A phenylalanine on one of the helices of a putative XRE-family transcriptional regulator from Maridesulfovibrio marked the site studied here, with aliphatic side chains, a proline and a pair of histidines around it. The binder was a 69-residue helical miniprotein. All structures were computed, and each edit was judged by how a model rated the predicted interface, without any measurement.

Target sequence: MNKKYDPEAARIWGVILKSIRELRSTGATLDQIGKLLGVGRDTVSRWLREERGGERTPVSDVLRYMHALSIHPADIFGEAAYPPPSEVDKQVAKILKGTADAQAWEYSDLAISTRLSEEEVKNYLEGRISFTADVLYKMCKVLSQDLSAIVERAVVLVETSSEIMSHKRSAI

Starting binder: MSEEERREEEREFREALEALEPYFRAYPDPGNAERMAEFLVRVFLPGISERQYEEAMRRLARIAAEASS

Computed backbone of the complex, before any changes:
Amino acid sequence: MNKKYDPEAARIWGVILKSIRELRSTGATLDQIGKLLGVGRDTVSRWLREERGGERTPVSDVLRYMHALSIHPADIFGEAAYPPPSEVDKQVAKILKGTADAQAWEYSDLAISTRLSEEEVKNYLEGRISFTADVLYKMCKVLSQDLSAIVERAVVLVETSSEIMSHKRSAI
Amino acid sequence: MSEEERREEEREFREALEALEPYFRAYPDPGNAERMAEFLVRVFLPGISERQYEEAMRRLARIAAEASS
Repeated sequence: MNKKYDPEAARIWGVILKSIRELRSTGATLDQIGKLLGVGRDTVSRWLREERGGERTPVSDVLRYMHALSIHPADIFGEAAYPPPSEVDKQVAKILKGTADAQAWEYSDLAISTRLSEEEVKNYLEGRISFTADVLYKMCKVLSQDLSAIVERAVVLVETSSEIMSHKRSAI
Repeated sequence: MSEEERREEEREFREALEALEPYFRAYPDPGNAERMAEFLVRVFLPGISERQYEEAMRRLARIAAEASS
């Protein structure tokens, strides 16, 4: 699946190499690292010399190495690359879904207009994934909505719900 | 696309998904398991068909359910 140059693949490989170097700095031998990763010590040695050997590594092997090295997804992509949907994200999704329904959009039509897959549109509008700024802009543009107004409404709704929950706990 | 290319893509999908499962299991996030699964599938299984995506998501959801019980 990484048949062409892929900046993410190069970054992932860099994190793998950094993790291997950290293990060596704590005293792990090339043989021990090789056994951990299921490769020969000469392979590990070559990787460390070349620094760019991962572009043709099968995805299944990359995942196995990351697992063996205990590399968390956040270590590779940073916190922003794995943001769970916030309550604001969920409210934005609800407002945009309601707007799309009111304008009689189908998910397939929105997918075409936003240049997203139908599954991506479904996941965004059902509050399953966090909006990126790009996706939010595209959704608002297609639905003729003011982006800042949508976000402000969502924030108010979240704050109102949080205040109610806090009041309930205090009253008990 | 040729039948040989289709078979190879399916094999690559299977191998990648089988490797993804233990990695996903290692990073449980019960409150956001679907989000983590979608993220990992997007990153490590790019360009798969809708059928393959639904299968991958179903298998990862099962793992998350087992980890939560």

In the starting complex, the binder's first helix placed A16, A19, L20 and Y23 along the target's V59 to H67 stretch, and Y23 also hydrogen-bonded to the backbone of target I71. Y27, in the following loop, lay against target H72 and P73. The second helix offered M36 to target P73 and Y82, F39 and V43 to target F77, and F44 to target I12, V59, L63 and M66. Each variant was compared with its parent, the best design up to that point, and all edits refer to the binder.

The variant E15N/A26V underperformed in silico. Both first-helix positions only grazed the target before and after, 15 at S60 and 26 at H67. The binder shifted, bringing its V43 against target E8 and taking its Y23 off target L63. Asparagine and valine both favor helices less than the residues they replaced, which may have contributed.

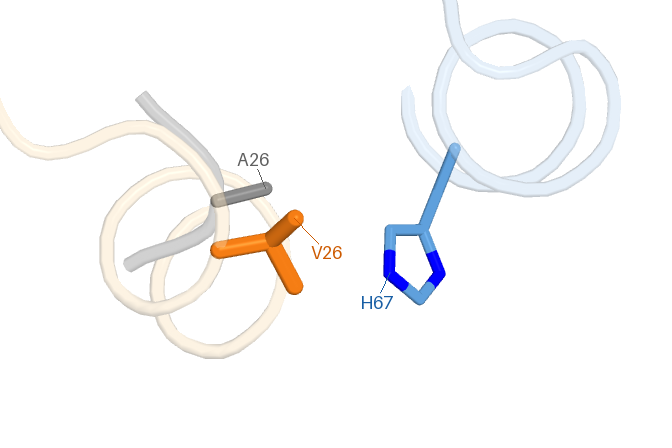
A26V near target H67, with the parent laid onto the new pose; the old side chain is gray, the new one orange and target residues blue. Only one of the repeated predictions is pictured each time, with dashes for its possible hydrogen bonds; the discussion ignores those that don't recur across predictions.

With F13L/V43A, predicted affinity decreased. Position 13 had no lasting contact in either form. In the second helix, V43 had rested on target F77, whereas the shorter alanine merely brushed target D6 and A9. The pose moved, and despite new contacts elsewhere, binder F44 lost target L63 and M66 and binder Y23 lost L63. Weaker coverage of this nonpolar patch was a plausible cause.

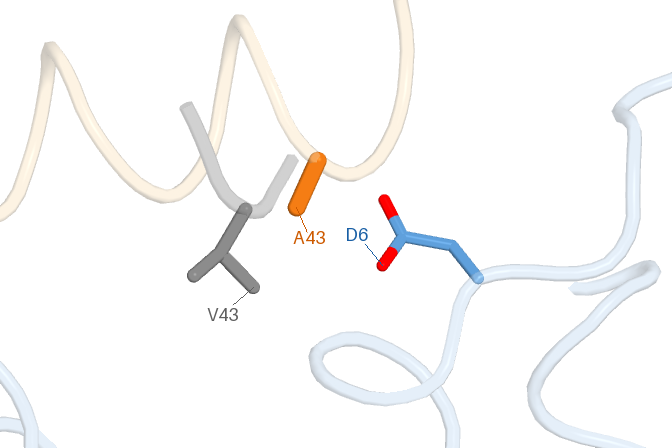
V43A and target D6, with the parent laid onto the new pose.

A19Y/L45V was predicted to be severely damaging. A19 had sat against target S60 and L63, while the loop residue L45 had only skimmed target M1. The model could not place the variant reliably. A tyrosine ring probably did not fit where a methyl group had lain between the two helices, although the edits were not tested apart.

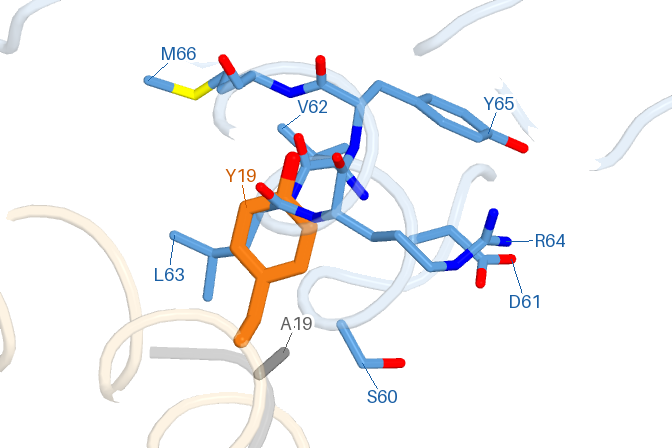
A19Y beside target S60 to M66, with the variant laid onto the parent's pose.

R35A/M36E made the design far less likely to bind, by the model. R35 had been at the margin, near target P83 to P85, but M36 had lain against target P73 and Y82. No dependable pose emerged. Putting a carboxylate against those rings would carry a desolvation cost, which made M36E the likelier culprit.

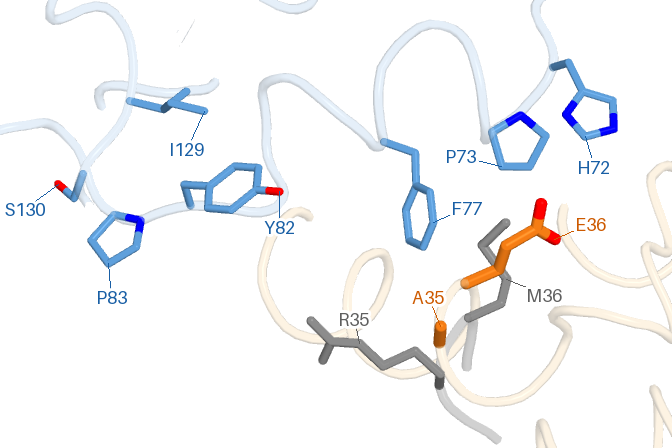
R35A and M36E with target residues including P73, F77, Y82 and P83.

The modelled interface deteriorated sharply with Y23R/L40E. Y23 had spanned target L63, M66, H67 and P73 and bonded to the I71 backbone, while L40 had lightly touched P73. The variant's position on the target was left uncertain. Both edits put charge into largely nonpolar surroundings, and either could have been responsible.

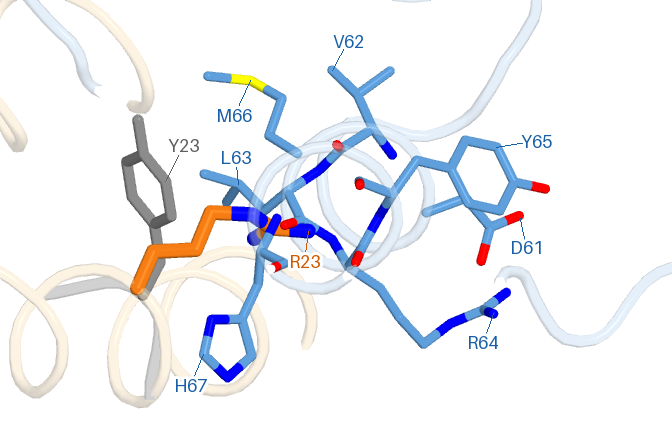
Y23R beside target D61 to H67, with the variant laid onto the parent's pose.

E34W/Y53N underperformed its parent in silico. Neither position, in the second and third helices respectively, held a steady contact with the target before or after, yet the binder adopted a different pose. The contacts did not explain the result.

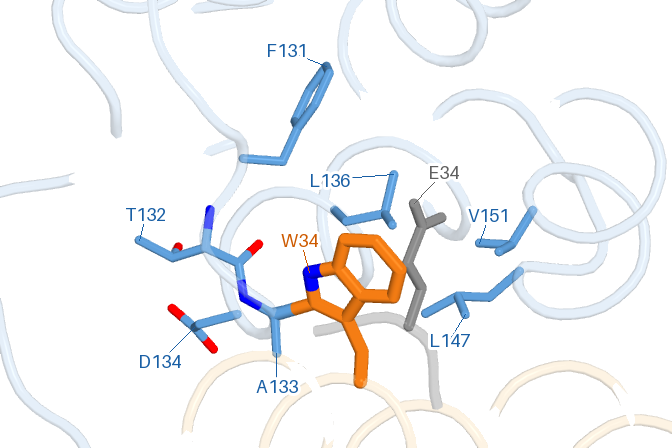
E34W with target residues including F131 to D134 and L136, the parent laid onto the new pose.

The single edit A16V increased predicted affinity. Alanine and valine both met target V59 from the first helix, and the pose adjusted. The branched side chain may have fitted more snugly against the target's valine in this setting. The variant became the parent.

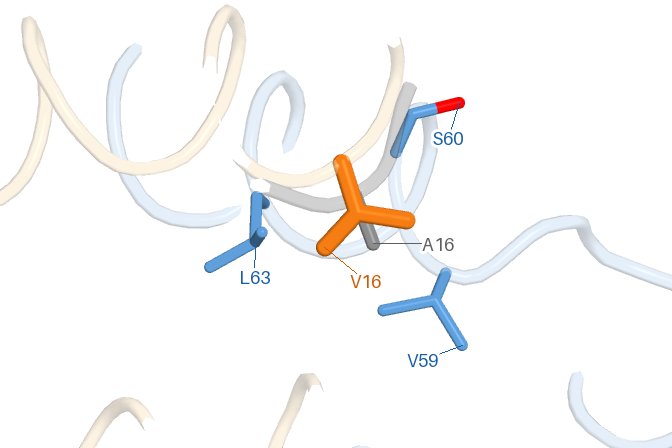
A16V with target V59, S60 and L63.

R35Y lowered predicted affinity. In the new parent, R35 lay against target P83 and hydrogen-bonded to S130. As the pose shifted, tyrosine exchanged that bond for one to the backbone of target Y82 and spread over P83, P84, P85 and R128. Broader contact thus brought no benefit, perhaps because this edge of the site suited a flexible, positive side chain better than a ring.

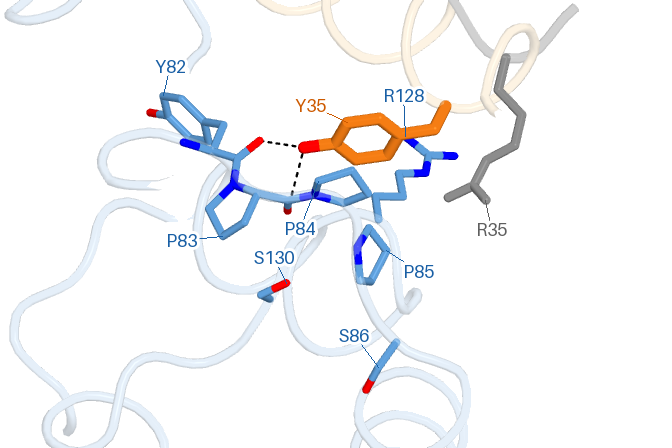
R35Y with target Y82 to S86, R128 and S130.

Y27F/F39R was predicted to be advantageous. Without its hydroxyl, the loop residue at 27 gave up a hydrogen bond to the backbone of target S70, but it kept contact with S70, H72 and P73 and added I71. R39 stayed against target F77, which arginine can engage through its aliphatic stem or its flat, charged tip. In the shifted pose binder L40 also reached F77, and binder M36 left target Y82. Both edits were carried forward, with their separate shares unknown.

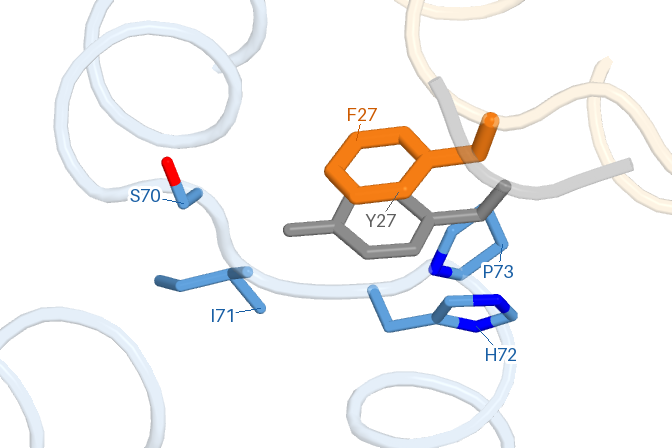
Y27F with target S70, I71, H72 and P73.

The modelled interface improved with L20M/V43Q. Methionine retained leucine's contact with target L63, and glutamine retained valine's contact with F77 while extending to I12. The pose moved so that binder P22 met target H67, and the backbones of binder A26 and F27 bonded to target N123 and Y82, respectively. Longer, more pliable side chains may have let both helices settle, and the pair joined the parent.

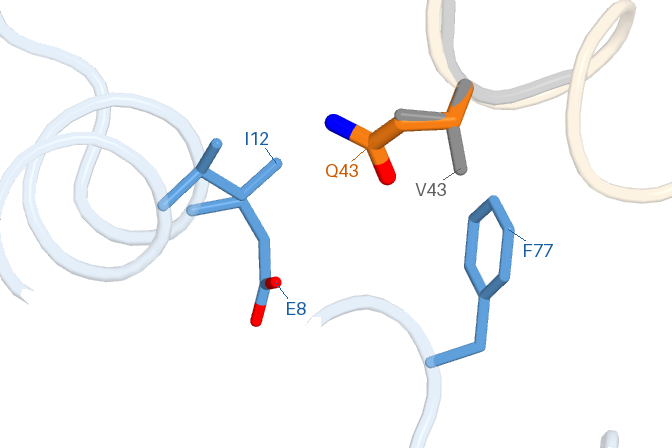
V43Q with target E8, I12 and F77, the parent laid onto the new pose.

Predicted affinity fell steeply with P22L/F44K. P22 had rested against target H67, and F44 had occupied the hydrophobic patch of target I12, V59, L63 and M66. The model found no convincing arrangement for the variant. Replacing that ring with a charged lysine was the more obvious liability, though a cost from P22L could not be excluded.

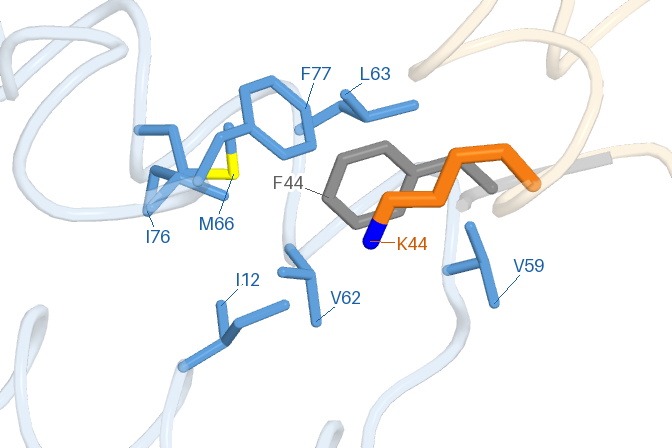
F44K among target residues including I12, V59, L63 and M66, with the variant laid onto the parent's pose.

The reversion V16A was predicted to be tolerated, leaving the design about level with its parent. Alanine only skimmed target V59, S60 and L63, where valine had sat firmly on V59. Binder E15 also lost its hydrogen bond to target S60, and binder P28 its contact with E120. The earlier advantage of valine therefore seemed to depend on the surrounding sequence. The parent kept V16.

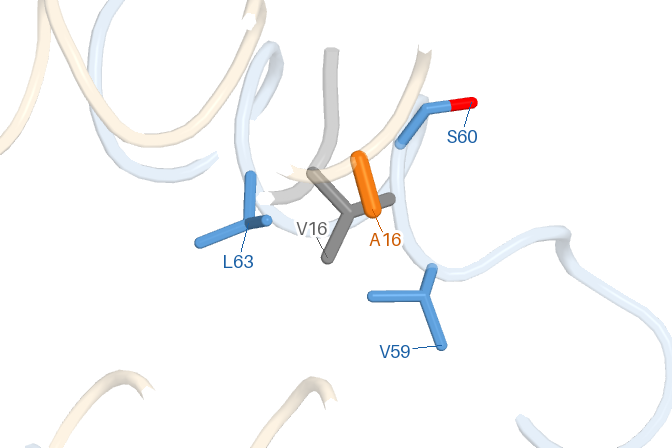
V16A with target V59, S60 and L63.

M20Y/D29N underperformed by a wide margin in silico. Y20 kept methionine's contact with target L63 and reached F77, while N29, in the loop, stayed against target Y82 and added a bond to the A81 backbone. Other contacts appeared too, but binder L40 lost F77 and binder P28 lost target E120. The rigid tyrosine may have crowded the middle of the interface and displaced L40.

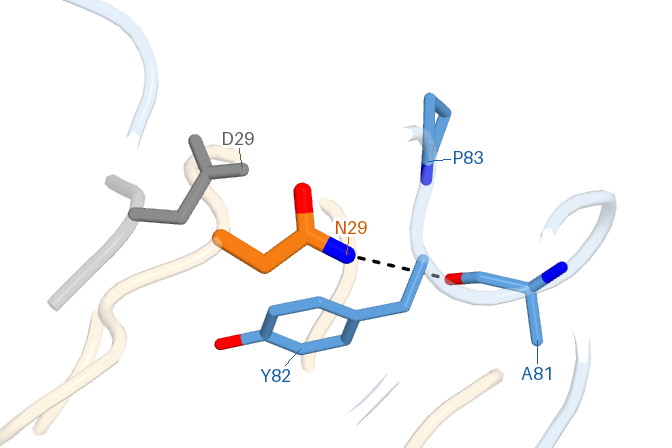
D29N with target A81, Y82 and P83.

Y23V/R35L was less likely to bind, by the model. V23 touched target L63, M66 and H67 but lacked tyrosine's contact with P73 and its bond to the I71 backbone. L35 had no steady partner, where arginine had only grazed target A81. The pose shifted, and the backbone bonds from binder A26 and F27 disappeared. Losing tyrosine's reach and hydroxyl was the most direct explanation.

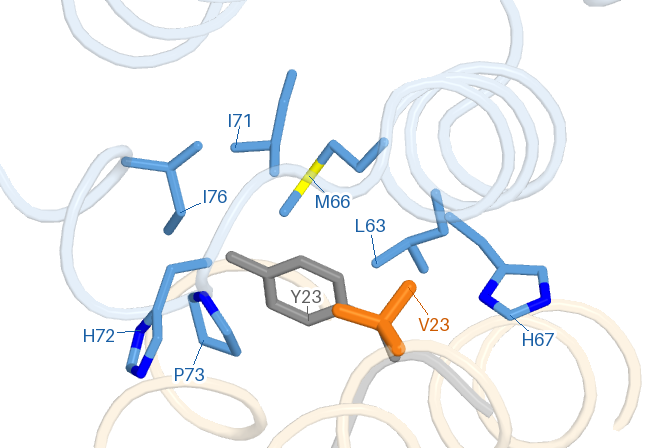
Y23V with target residues including L63, M66, H67, I71 and P73.

M20Y/R35L was predicted to be strongly damaging. Position 20 still met target L63, and position 35 merely traded a glancing contact with target A81 for one with Y82, so the contacts explained little. However, both variants carrying M20Y had fared very poorly, whereas R35L alongside Y23V had cost less. This pointed to tyrosine at 20 as the main problem, without isolating it.

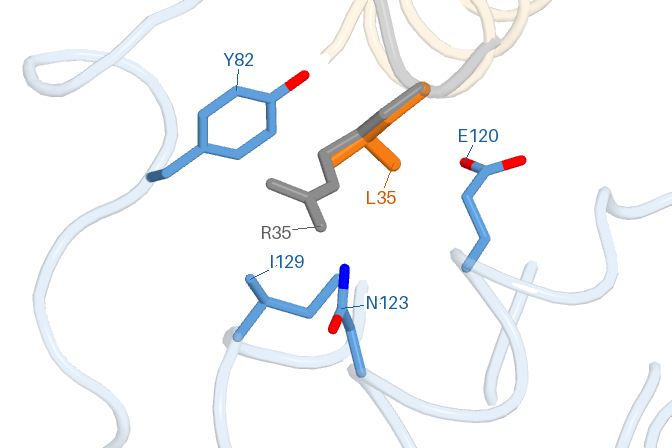
R35L with target Y82, E120, N123 and I129, the parent laid onto the new pose.

F27Y/P46R left predicted affinity essentially unchanged. Y27 regained the bond to the target's S70 backbone and kept H72 and P73, but dropped phenylalanine's contacts with I71 and I129 and the backbone bond to Y82. In the loop after the second helix, R46 formed a salt bridge with target D6, where proline had had no steady partner. Gains and losses may have cancelled, and neither edit was retained.

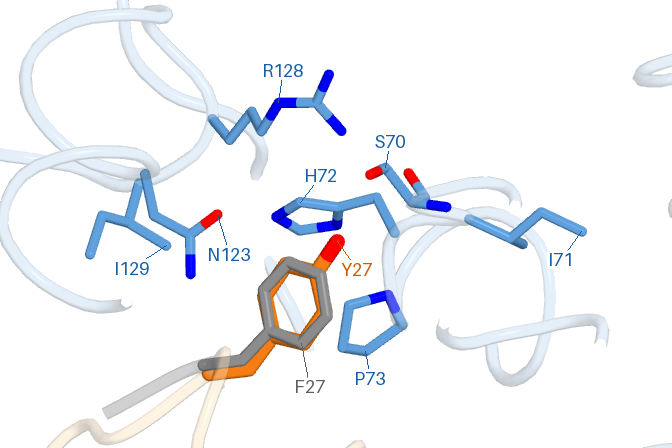
F27Y with target S70 to P73, N123, R128 and I129.

M36I/A67V outperformed the parent in silico. M36 had touched target P73, F77 and Y82, whereas the more compact isoleucine met P73 alone. In the third helix, V67 lost the faint contact that alanine had made with target E120. The backbone bonds from binder A26 and F27 also vanished, as did the contact of binder P28 with E120. These losses did not account for the gain, though they suggested that such outlying contacts were dispensable. Both edits were kept.

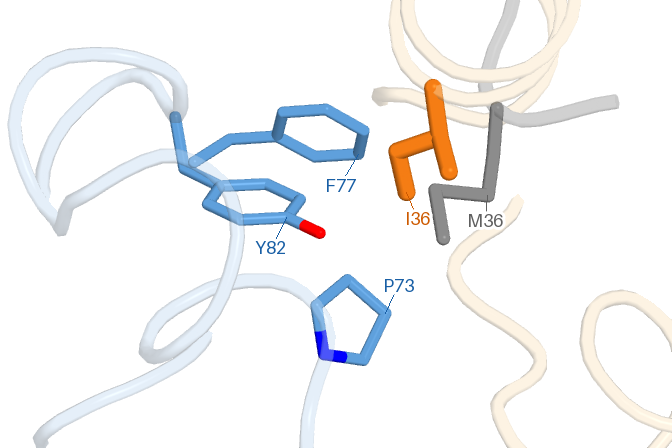
M36I with target P73, F77 and Y82.

R35K was predicted to be neutral. Arginine had only brushed target Y82 and P83, while lysine, in a shifted pose, lay against P84 and S86 and formed a salt bridge with D89. An ion pair at the rim may have gained little over contact with water. The parent retained R35.

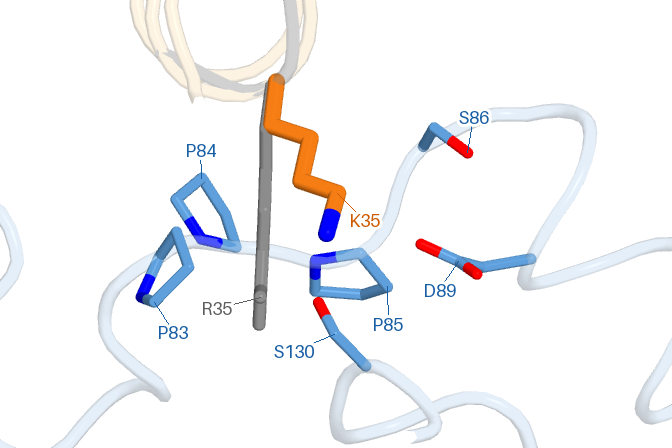
R35K with target P83 to S86, D89 and S130, the parent laid onto the new pose.

The best design overall carried A16V/L20M/Y27F/M36I/F39R/V43Q/A67V. It far outperformed the starting binder in silico, and the model was confident of its interface.

Final binder: MSEEERREEEREFREVLEAMEPYFRAFPDPGNAERIAERLVRQFLPGISERQYEEAMRRLARIAAEVSS

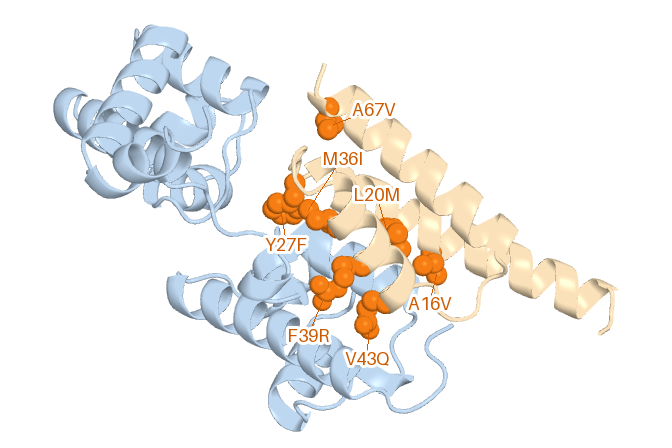
The final complex, with the target pale blue, the binder pale orange and side chains that differ from the start as orange spheres.

The predictions favored a binder that covered the target's nonpolar surface, from I12, V59, L63 and M66 across to P73 and F77, with side chains of well-matched size. On the first helix, this meant valine or alanine at 16 against target V59, a small residue at 19 against S60, L63 and R64, and a flexible aliphatic residue such as methionine at 20 against L63. Tyrosine at 23 bridged target M66, H67 and P73 while bonding to the I71 backbone, flanked by binder E15 at target S60 and binder P22 at H67. Either phenylalanine or tyrosine at 27 could cover target H72 and P73.

On the second helix, the model favored a hydrophobic residue such as isoleucine at 36 against target P73, and phenylalanine at 44 in the I12, V59, L63 and M66 patch. Binder R39, L40 and Q43 surrounded target F77, with Q43 also bonding to target D6, so long polar side chains were acceptable on that border.

The predictions argued against tyrosine at 19 or 20, charge at 23, 36, 40 or 44, and smaller side chains at 23 or 43, although all these warnings came from paired edits. At 35, arginine and lysine were favored over tyrosine. Variants with new salt bridges at the rim brought no predicted gain, and fit at the center appeared to matter more than extra contacts around the edge.